The target is a CENP-V/GFA domain-containing protein from leotiomyceta.

Target sequence: MTEHGKCHCGQTEWEVKLEDKSHVLCHCNTCKQLGGGTYSLNQIVPKDNLKITKGKPNIYTYYGDSGKAVRCYFCPNCTSHVYHHQEIMGDKIVVRTVLLDSGKNFKPSAEIFGKDRFGWEKEVATTFDVMPPSPNDKSRL

Starting antibody Fv, numbered sequentially along each chain: VH: QVQLVQSGAEVKKPGASVKVSCKASGYSFTFYSMNWVRQAPGQGLEWMGEISLLNGKTYYDEKFQGRVTMTRDTSISTAYMELSRLRSDDTAVYYCARSNSWTLIGFKYWGQGTTVTVSS VL: DIQMTQSPSFLSASVGDRVTITCRASQSVFYNLAWYQQKPEKAPKRLIYKADFKDSGVPSRFSGSGSGTEFTLTISSLQPEDFATYYCQQSSRHHITFGQGTKLEIK

The two are predicted to dock like this:
């Protein structure tokens, strides 16, 4: 299915192909710092599934525990975070699902970095302390 | 179009091994995992295990541990399941099914199935 | 391991009937439950994921509900093409389990 997203100010728009209506919650400290909330809402998709249809995102680069770059793509005007790409993930990207037109209707599928969940928050999906048993990438998501 | 095409039917004797292939097309092969599910005649679905197509890491149901080997060849977008020391109760249809380990939503795409018959 | 118990195992019904199949998990699976339809000599077809989201092309008469440990699949007005075996499936970190199946037969 093709989902449409737009930033708060409307200057940046995108489309993304998704195969399901899921949020993956990430509780890592970087997600908290970048977003100012208690977690981020995500899906991992092939890089080619996302297309910017209006505007040009700016890029913030930082380096994860592996020493590989993580590039965050956001609206240069209103700072809405569209997606990020971790070099260690190759041809995959992490898309913020909360900004998609139907994102409010998606259901949580999993929580990652559950070890960093704030103690007053309830578990709402299958929780992993760091990440599910898949490629060992501690800086993913 | 996402497709999973499996190798043809096999007839084996007890004690032999069988290797079933599952060739994928229409998507980025290494993004997903591949699962193997079997179904004996008149019976339900039985999950055998999973392989990450990116790095080859496997998880097997304990029932098959020691007899099953799942592999993949990323250069030809193909996953394999090998079952050794076959018994007559291994007679079943064997399916491959693609999964996404991150979203935990089950299997939308299945191979057509491969019938394996184990008889003397 | 999470065990999935499906009921009934067999169900006989007429075209036009409302049919309900239940699936119980031995521990919470949150929303991570899928429903499949399987016709003879065919691979299973996923109907529903996340307990109640229908896949594209699934008729509106199919609906799912539930969360945690109790789930239902409902067919609101049974059609001739709906006679099949139905399975629930939970997903976990590394271990998938299916219910034992419900065979739906024409009365």
């Amino acid at each position: 299915m093709t989902e449409h997203g737009k930033c708060h100010c409307g200057q940046t728009e995108w489309e993304v192909k998704l195969e399901d209506k899921s949020h993956v919650l990430c509780h890592c400290n970087t997600c908290k710092q970048l977003g100012g909330g208690t977690y981020s809402l995500n899906q991992i998709v092939p890089k080619d599934n996302l297309k910017i249809t209006k505007g040009k995102p700016n890029i913030y680069t930082y380096y994860g525990d592996s020493g590989k770059a993580v590039r965050c793509y956001f609206c240069p005007n209103c700072t809405s975070h569209v997606y990020h790409h971790q070099e260690i993930m190759g041809d995959k990207i992490v898309v913020r699902t909360v900004l998609l037109d139907s994102g409010k209707n998606f259901k949580p599928s999993a929580e990652i970095f559950g070890k960093d969940r704030f103690g007053w928050e309830k578990e709402v999906a299958t929780t992993f302390d760091v990440m599910p048993p898949s490629p060992n990438d501690k800086s993913r998501l | 179009q996402v497709q999973l095409v499996q190798s043809g039917a096999e007839v084996k004797k007890p004690g032999a091994s069988v290797k079933v292939s599952c060739k994928a097309s229409g998507y980025s092969f290494t993004f997903y995992s591949m699962n193997w599910v079997r179904q004996a005649p008149g019976q339900g679905l039985e999950w055998m295990g999973e392989i990450s197509l990116l790095n080859g890491k496997t998880y097997y149901d304990e029932k098959f541990q020691g007899r099953v080997t799942m592999t993949r060849d990323t250069s030809i977008s193909t996953a394999y399941m090998e079952l050794s020391r076959l018994r007559s109760d291994d007679t079943a249809v064997y399916y491959c099914a693609r999964s996404n380990s991150w979203t935990l939503i089950g299997f939308k795409y299945w191979g057509q199935g491969t019938t394996v018959t184990v008889s003397s | 391991d999470i065990q999935m118990t499906q009921s009934p195992s067999f169900l006989s019904a007429s075209v036009g009937d409302r049919v309900t199949i239940t699936c119980r998990a031995s521990q919470s699976v949150f929303y991570n439950l899928a429903w499949y339809q399987q016709k003879p000599e065919k691979a299973p077809k996923r109907l529903i994921y996340k307990a109640d989201f229908k896949d594209s092309g699934v008729p509106s008469r199919f609906s799912g509900s539930g969360s945690g440990t109790e789930f239902t699949l409902t067919i609101s007005s049974l059609q001739p093409e709906d006679f099949a075996t139905y399975y629930c499936q939970q997903s976990s970190r590394h271990h998938i389990t299916f219910g034992q199946g419900t065979k739906l037969e024409i009365k």

All structures and binding changes described here are predictions from a computational model, not measurements.

The first variant combines VH phenylalanine 31 to aspartate, VH tyrosine 32 to leucine and VL tyrosine 49 to phenylalanine, and is predicted to weaken binding greatly. In the starting design, VH Phe31 rests against target Ile44, Val45, Pro46 and Lys92, while VH Tyr32 hydrogen-bonds to target Glu19 and VL Tyr49 to the backbone of target Lys21. The mutations put a charge beside a largely nonpolar patch and remove both hydroxyls. Any of these could matter, but the variant cannot be placed reliably on the target. The starting design remains the current lead.

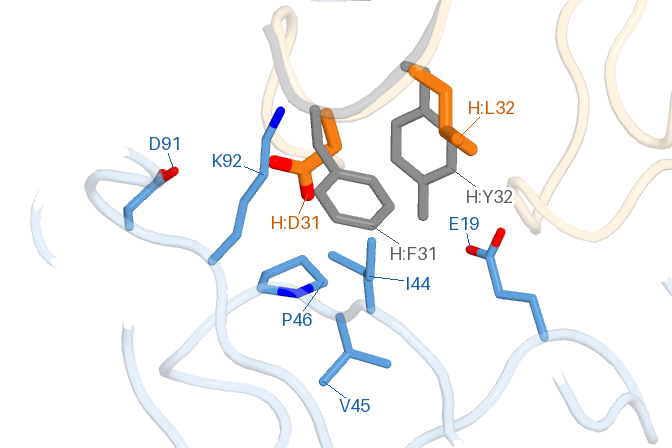
VH phenylalanine 31 to aspartate and tyrosine 32 to leucine, overlaid on the starting pose near target Glu19, Ile44, Val45, Pro46 and Lys92, with old side chains gray, new ones orange and target residues blue. Dashes in these pictures mark polar contacts in a single prediction; a bond that most other predictions lack is treated as absent in the text.

VH threonine 103 to asparagine, in CDR-H3, comes out behind in the prediction. Both residues hydrogen-bond to target Asp20, but only threonine also packs against target Ser22. The bond from VL Tyr49 to target Lys21 disappears too, as does the contact of VH Trp102 with target Ile112. Threonine's compact, branched shape seems to matter beyond its hydrogen bond.

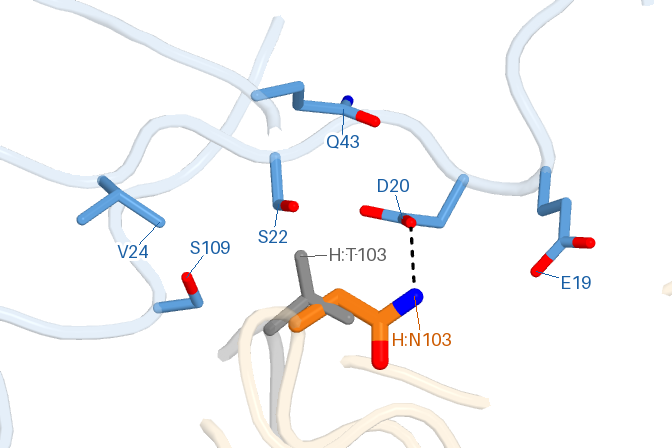
VH threonine 103 to asparagine, beside target Asp20 and Ser22.

Changing VH leucine 53 to alanine leaves predicted affinity essentially unchanged. Although the position lies in CDR-H2, neither side chain makes lasting contact with the target, so trimming it probably costs little. The current lead keeps leucine.

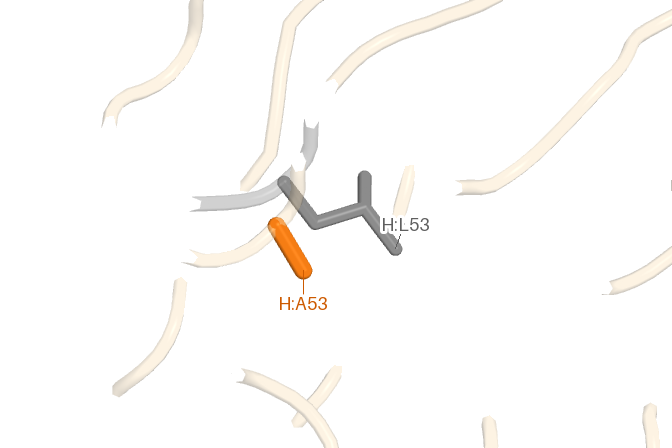
VH leucine 53 to alanine, with no target residue near enough to show.

VL phenylalanine 30 to histidine is disfavored by the calculation. This CDR-L1 phenylalanine lies along target Glu123, Val124, Ala125 and Thr126. Histidine no longer reaches target Thr126, and packing is also lost between VH Thr103 and target Ser22 and between VL Lys50 and target Lys107. A smaller, more polar ring apparently covers this loop less well.

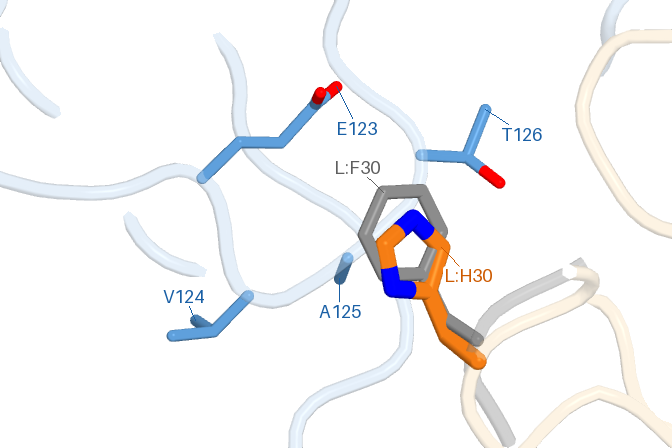
VL phenylalanine 30 to histidine, along target Glu123 to Thr126.

VH tyrosine 32 to arginine is expected to reduce affinity sharply. The CDR-H1 tyrosine both hydrogen-bonds to target Glu19 and packs against it. Arginine could in principle form a salt bridge there, yet no dependable pose emerges. Opposite charge may be a poor substitute for a ring that holds its donor in place.

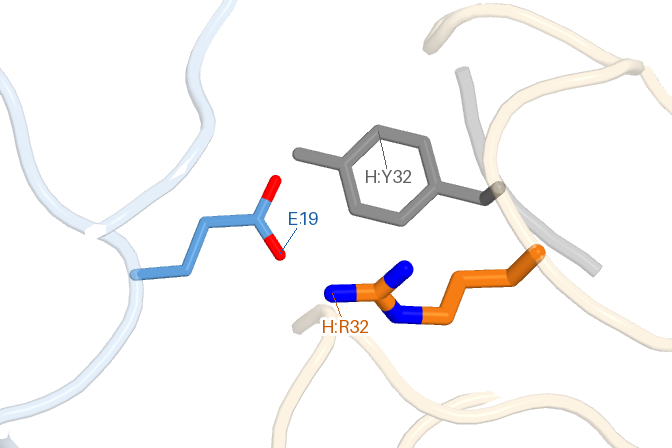
VH tyrosine 32 to arginine, near target Glu19.

With VL phenylalanine 53 to asparagine, predicted binding weakens. The CDR-L2 ring lies against target Lys21 and Lys107, whereas asparagine only grazes the former. Across the interface, VH Tyr32 loses its packing against target Glu19, and VH Thr103 its bond to target Asp20. Lysines have long hydrocarbon stems, which plausibly suit an aromatic face better than a short amide.

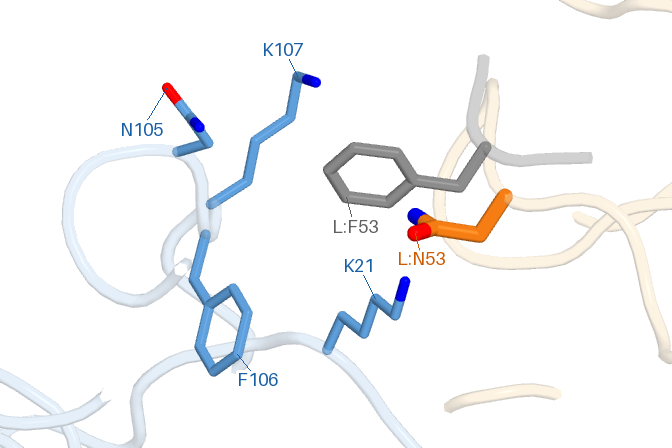
VL phenylalanine 53 to asparagine, near target Lys21 and Lys107.

VH leucine 54 to glutamate is expected to enhance affinity. From CDR-H2, leucine merely brushes target Lys92 and Pro135, while glutamate forms a salt bridge with that lysine. Turning a marginal contact into a charge pair is the likely benefit, and this variant becomes the current lead.

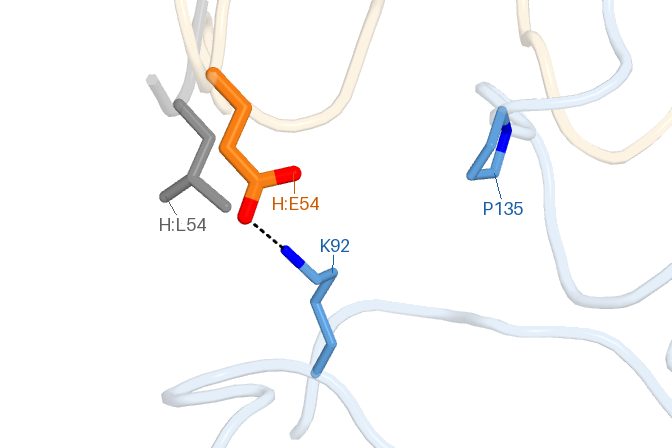
VH leucine 54 to glutamate, near target Lys92 and Pro135.

VL phenylalanine 30 to methionine falls far behind in the prediction. The ring that covered target Glu123 to Thr126 is gone, and the modelled complex is too uncertain to assign new contacts. Taken with the histidine result, this suggests that the site prefers a side chain that is both flat and nonpolar.

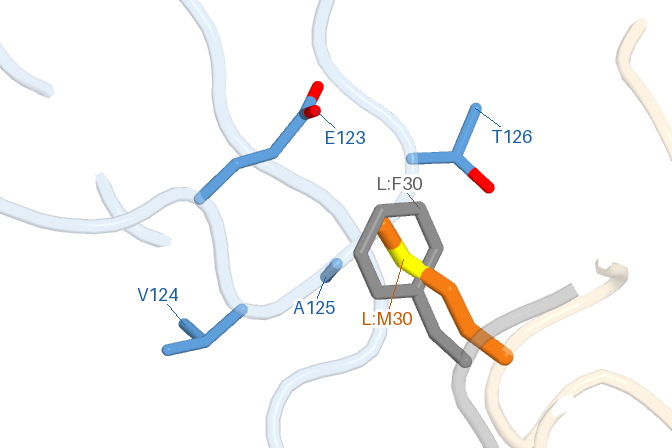
VL phenylalanine 30 to methionine, with target Glu123 to Thr126.

Pairing VH serine 52 to tyrosine with VH tryptophan 102 to leucine is predicted to strengthen binding. The serine had no steady partner, but tyrosine reaches target Pro133, and aromatic rings often pack well against proline. In CDR-H3, leucine keeps tryptophan's contacts with target Ile44 and Pro132, trades target Met131 for Val24, and makes a backbone hydrogen bond to target Ser109. VL Tyr31 also picks up target Pro108. This comparison cannot divide the credit, and both mutations enter the current lead.

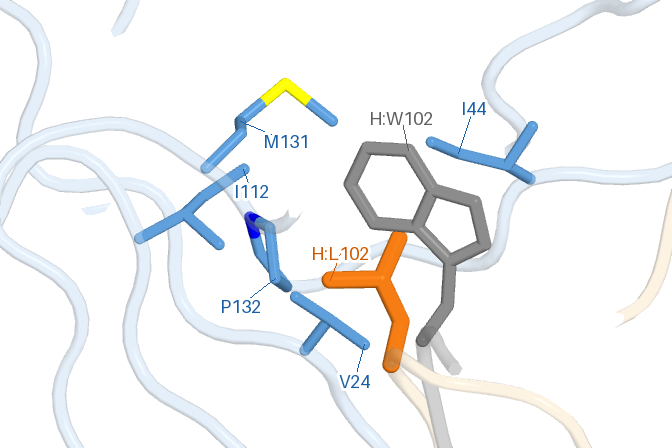
VH tryptophan 102 to leucine, among target Val24, Ile44, Ile112, Met131 and Pro132.

A variant carrying VH leucine 102 to isoleucine, VH threonine 103 to leucine and VL arginine 93 to leucine comes out behind in the calculation. VH Ile102 loses target Ile44, VH Leu103 lacks the hydroxyl that bonded to target Asp20, and VL Leu93 gives up faint contacts with target Thr126 and Thr127. New interactions appear, including a salt bridge from VL Lys50 to target Asp20, but VH Tyr32 and VL Tyr49 lose their hydrogen bonds to the target. The rearrangement seems a net loss, though no single mutation can be blamed.

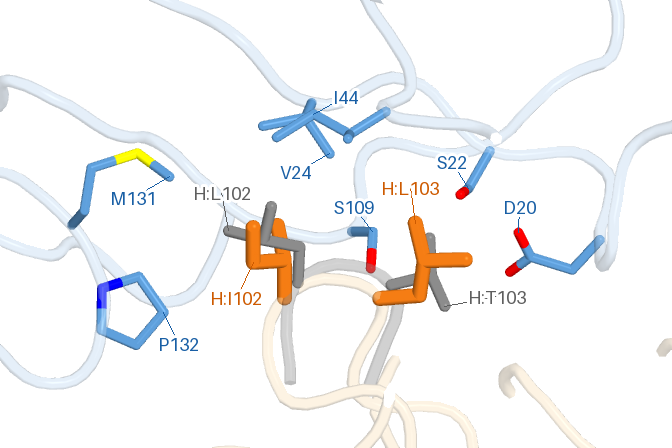
VH leucine 102 to isoleucine and threonine 103 to leucine, near target Asp20, Ser22, Ile44 and Pro132.

The calculation favors VH isoleucine 105 to serine. Isoleucine sets a nonpolar CDR-H3 side chain against target Asp20, whereas serine offers a hydrogen bond, presumably a better match for a carboxylate. VH Tyr52 also gains contact with target Pro132, and VL His94 with target Arg140. The serine is carried forward.

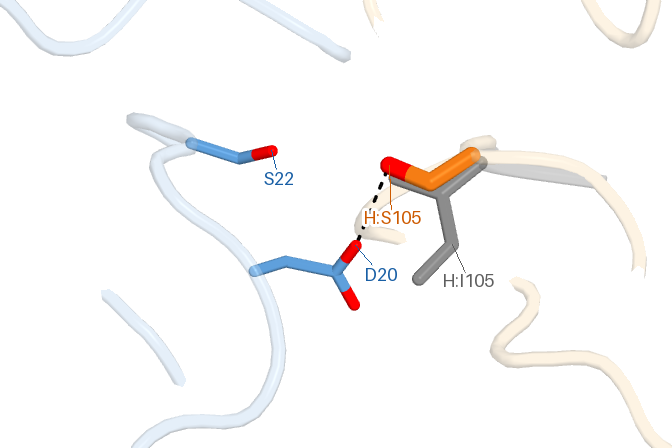
VH isoleucine 105 to serine, beside target Asp20 and Ser22.

Together, VL histidine 94 to glutamine and VL histidine 95 to lysine are about neutral in the prediction. In CDR-L3, VL His94 packs against and hydrogen-bonds to target Arg140, which glutamine scarcely reaches, and neither residue at VL position 95 engages the target. The contacts do not explain why the loss is tolerated. Neither mutation is kept.

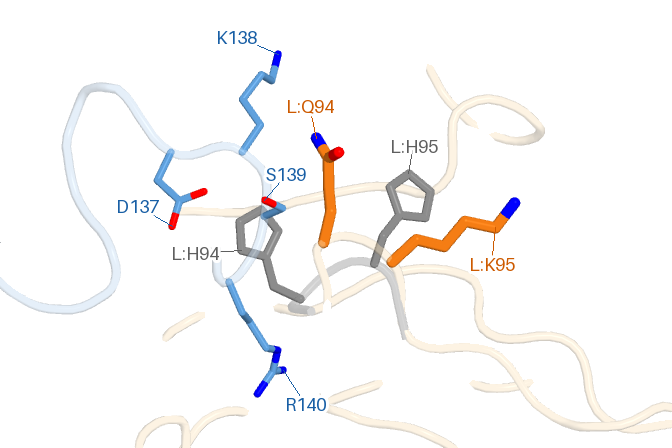
VL histidine 94 to glutamine and histidine 95 to lysine, near target Asp137 to Arg140.

Combining VH asparagine 55 to serine, VL leucine 33 to phenylalanine and VL histidine 95 to proline is expected to enhance affinity. The mutated residues do little directly: VH Ser55 skims target Pro133 as asparagine did, VL position 33 still has no steady contact, and VL Pro95 just reaches target Leu141. Nearby, however, the backbone of VL Ser92 now bonds to target Arg140, and VL Arg93 bonds to the backbone of target Lys138 and packs against Ser139, although VH Leu102 loses target Val24. A reshaped CDR-L3 is a plausible explanation, but the responsible mutation is unknown. All three join the current lead.

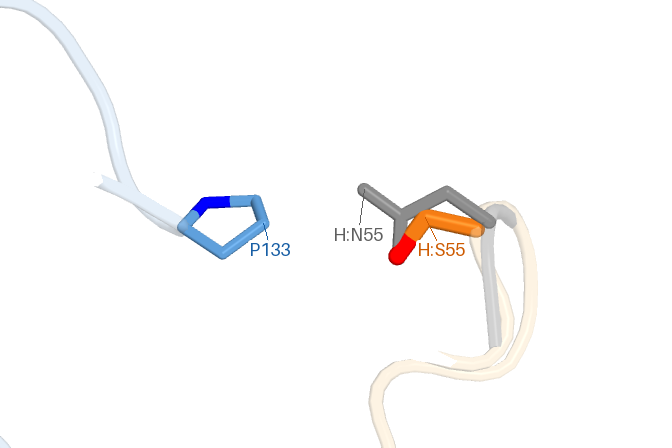
VH asparagine 55 to serine, near target Pro133.

Returning VH leucine 102 to tryptophan is predicted to weaken binding. Tryptophan retains leucine's contacts and adds target Ile112 and Met131. Elsewhere, VH Tyr32 loses its packing against target Glu19, and both the packing of VH Tyr59 and the backbone bond of VL Ser92 to target Arg140 disappear. The larger ring may fit locally at the expense of the wider interface. This single mutation shows a computed preference for leucine in this background, and leucine stays.

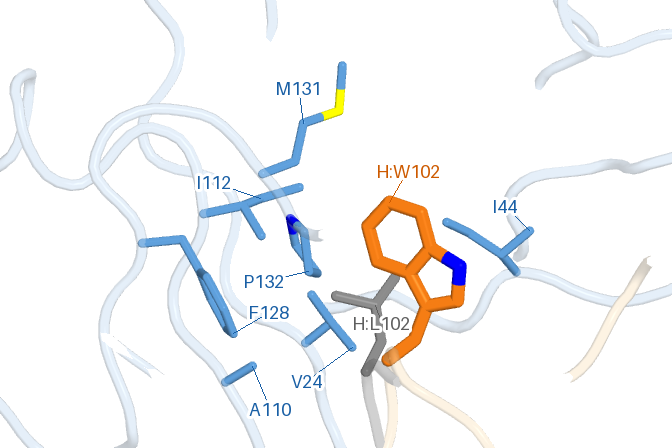
VH leucine 102 to tryptophan, among target Ile44, Ile112, Met131 and Pro132.

The best design of the series carries VH Tyr52, Glu54, Ser55, Leu102 and Ser105 with VL Phe33 and Pro95. It comes out far ahead of the start in the prediction, with a confidently modelled interface.

Final sequence: VH: QVQLVQSGAEVKKPGASVKVSCKASGYSFTFYSMNWVRQAPGQGLEWMGEIYLESGKTYYDEKFQGRVTMTRDTSISTAYMELSRLRSDDTAVYYCARSNSLTLSGFKYWGQGTTVTVSS VL: DIQMTQSPSFLSASVGDRVTITCRASQSVFYNFAWYQQKPEKAPKRLIYKADFKDSGVPSRFSGSGSGTEFTLTISSLQPEDFATYYCQQSSRHPITFGQGTKLEIK

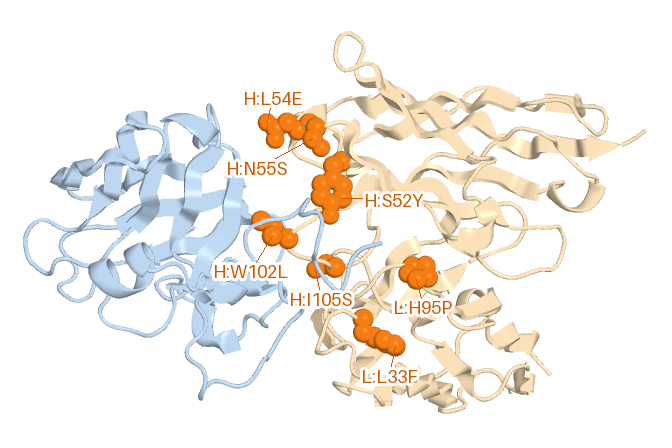
The whole final complex, with the target pale blue, the binder pale orange and side chains that differ from the start as orange spheres.

Against this target, the predictions favor aromatic side chains on nonpolar surfaces: VL Phe30 along target Glu123 to Thr126, VL Phe53 against target Lys21 and Lys107, and, on evidence from combined mutations only, VH Phe31 on target Ile44 to Pro46 and VH Tyr52 on target Pro132 and Pro133. At VH position 102, facing target Ile44 and Pro132, leucine is preferred to the bulkier tryptophan.

For the acidic target residues Glu19 and Asp20, the favored partners are the hydroxyls of VH Tyr32, Thr103 and Ser105. Target Lys92 is well served by the carboxylate of VH Glu54, and the best model also has CDR-L3 hydrogen-bonding along the target's tail, Lys138 to Leu141. The predictions argue against replacing the contacting rings at VH position 32 and VL positions 30 and 53 with more polar or more flexible side chains, lengthening VH Thr103, or assuming that an opposite charge or extra local contact will help by itself.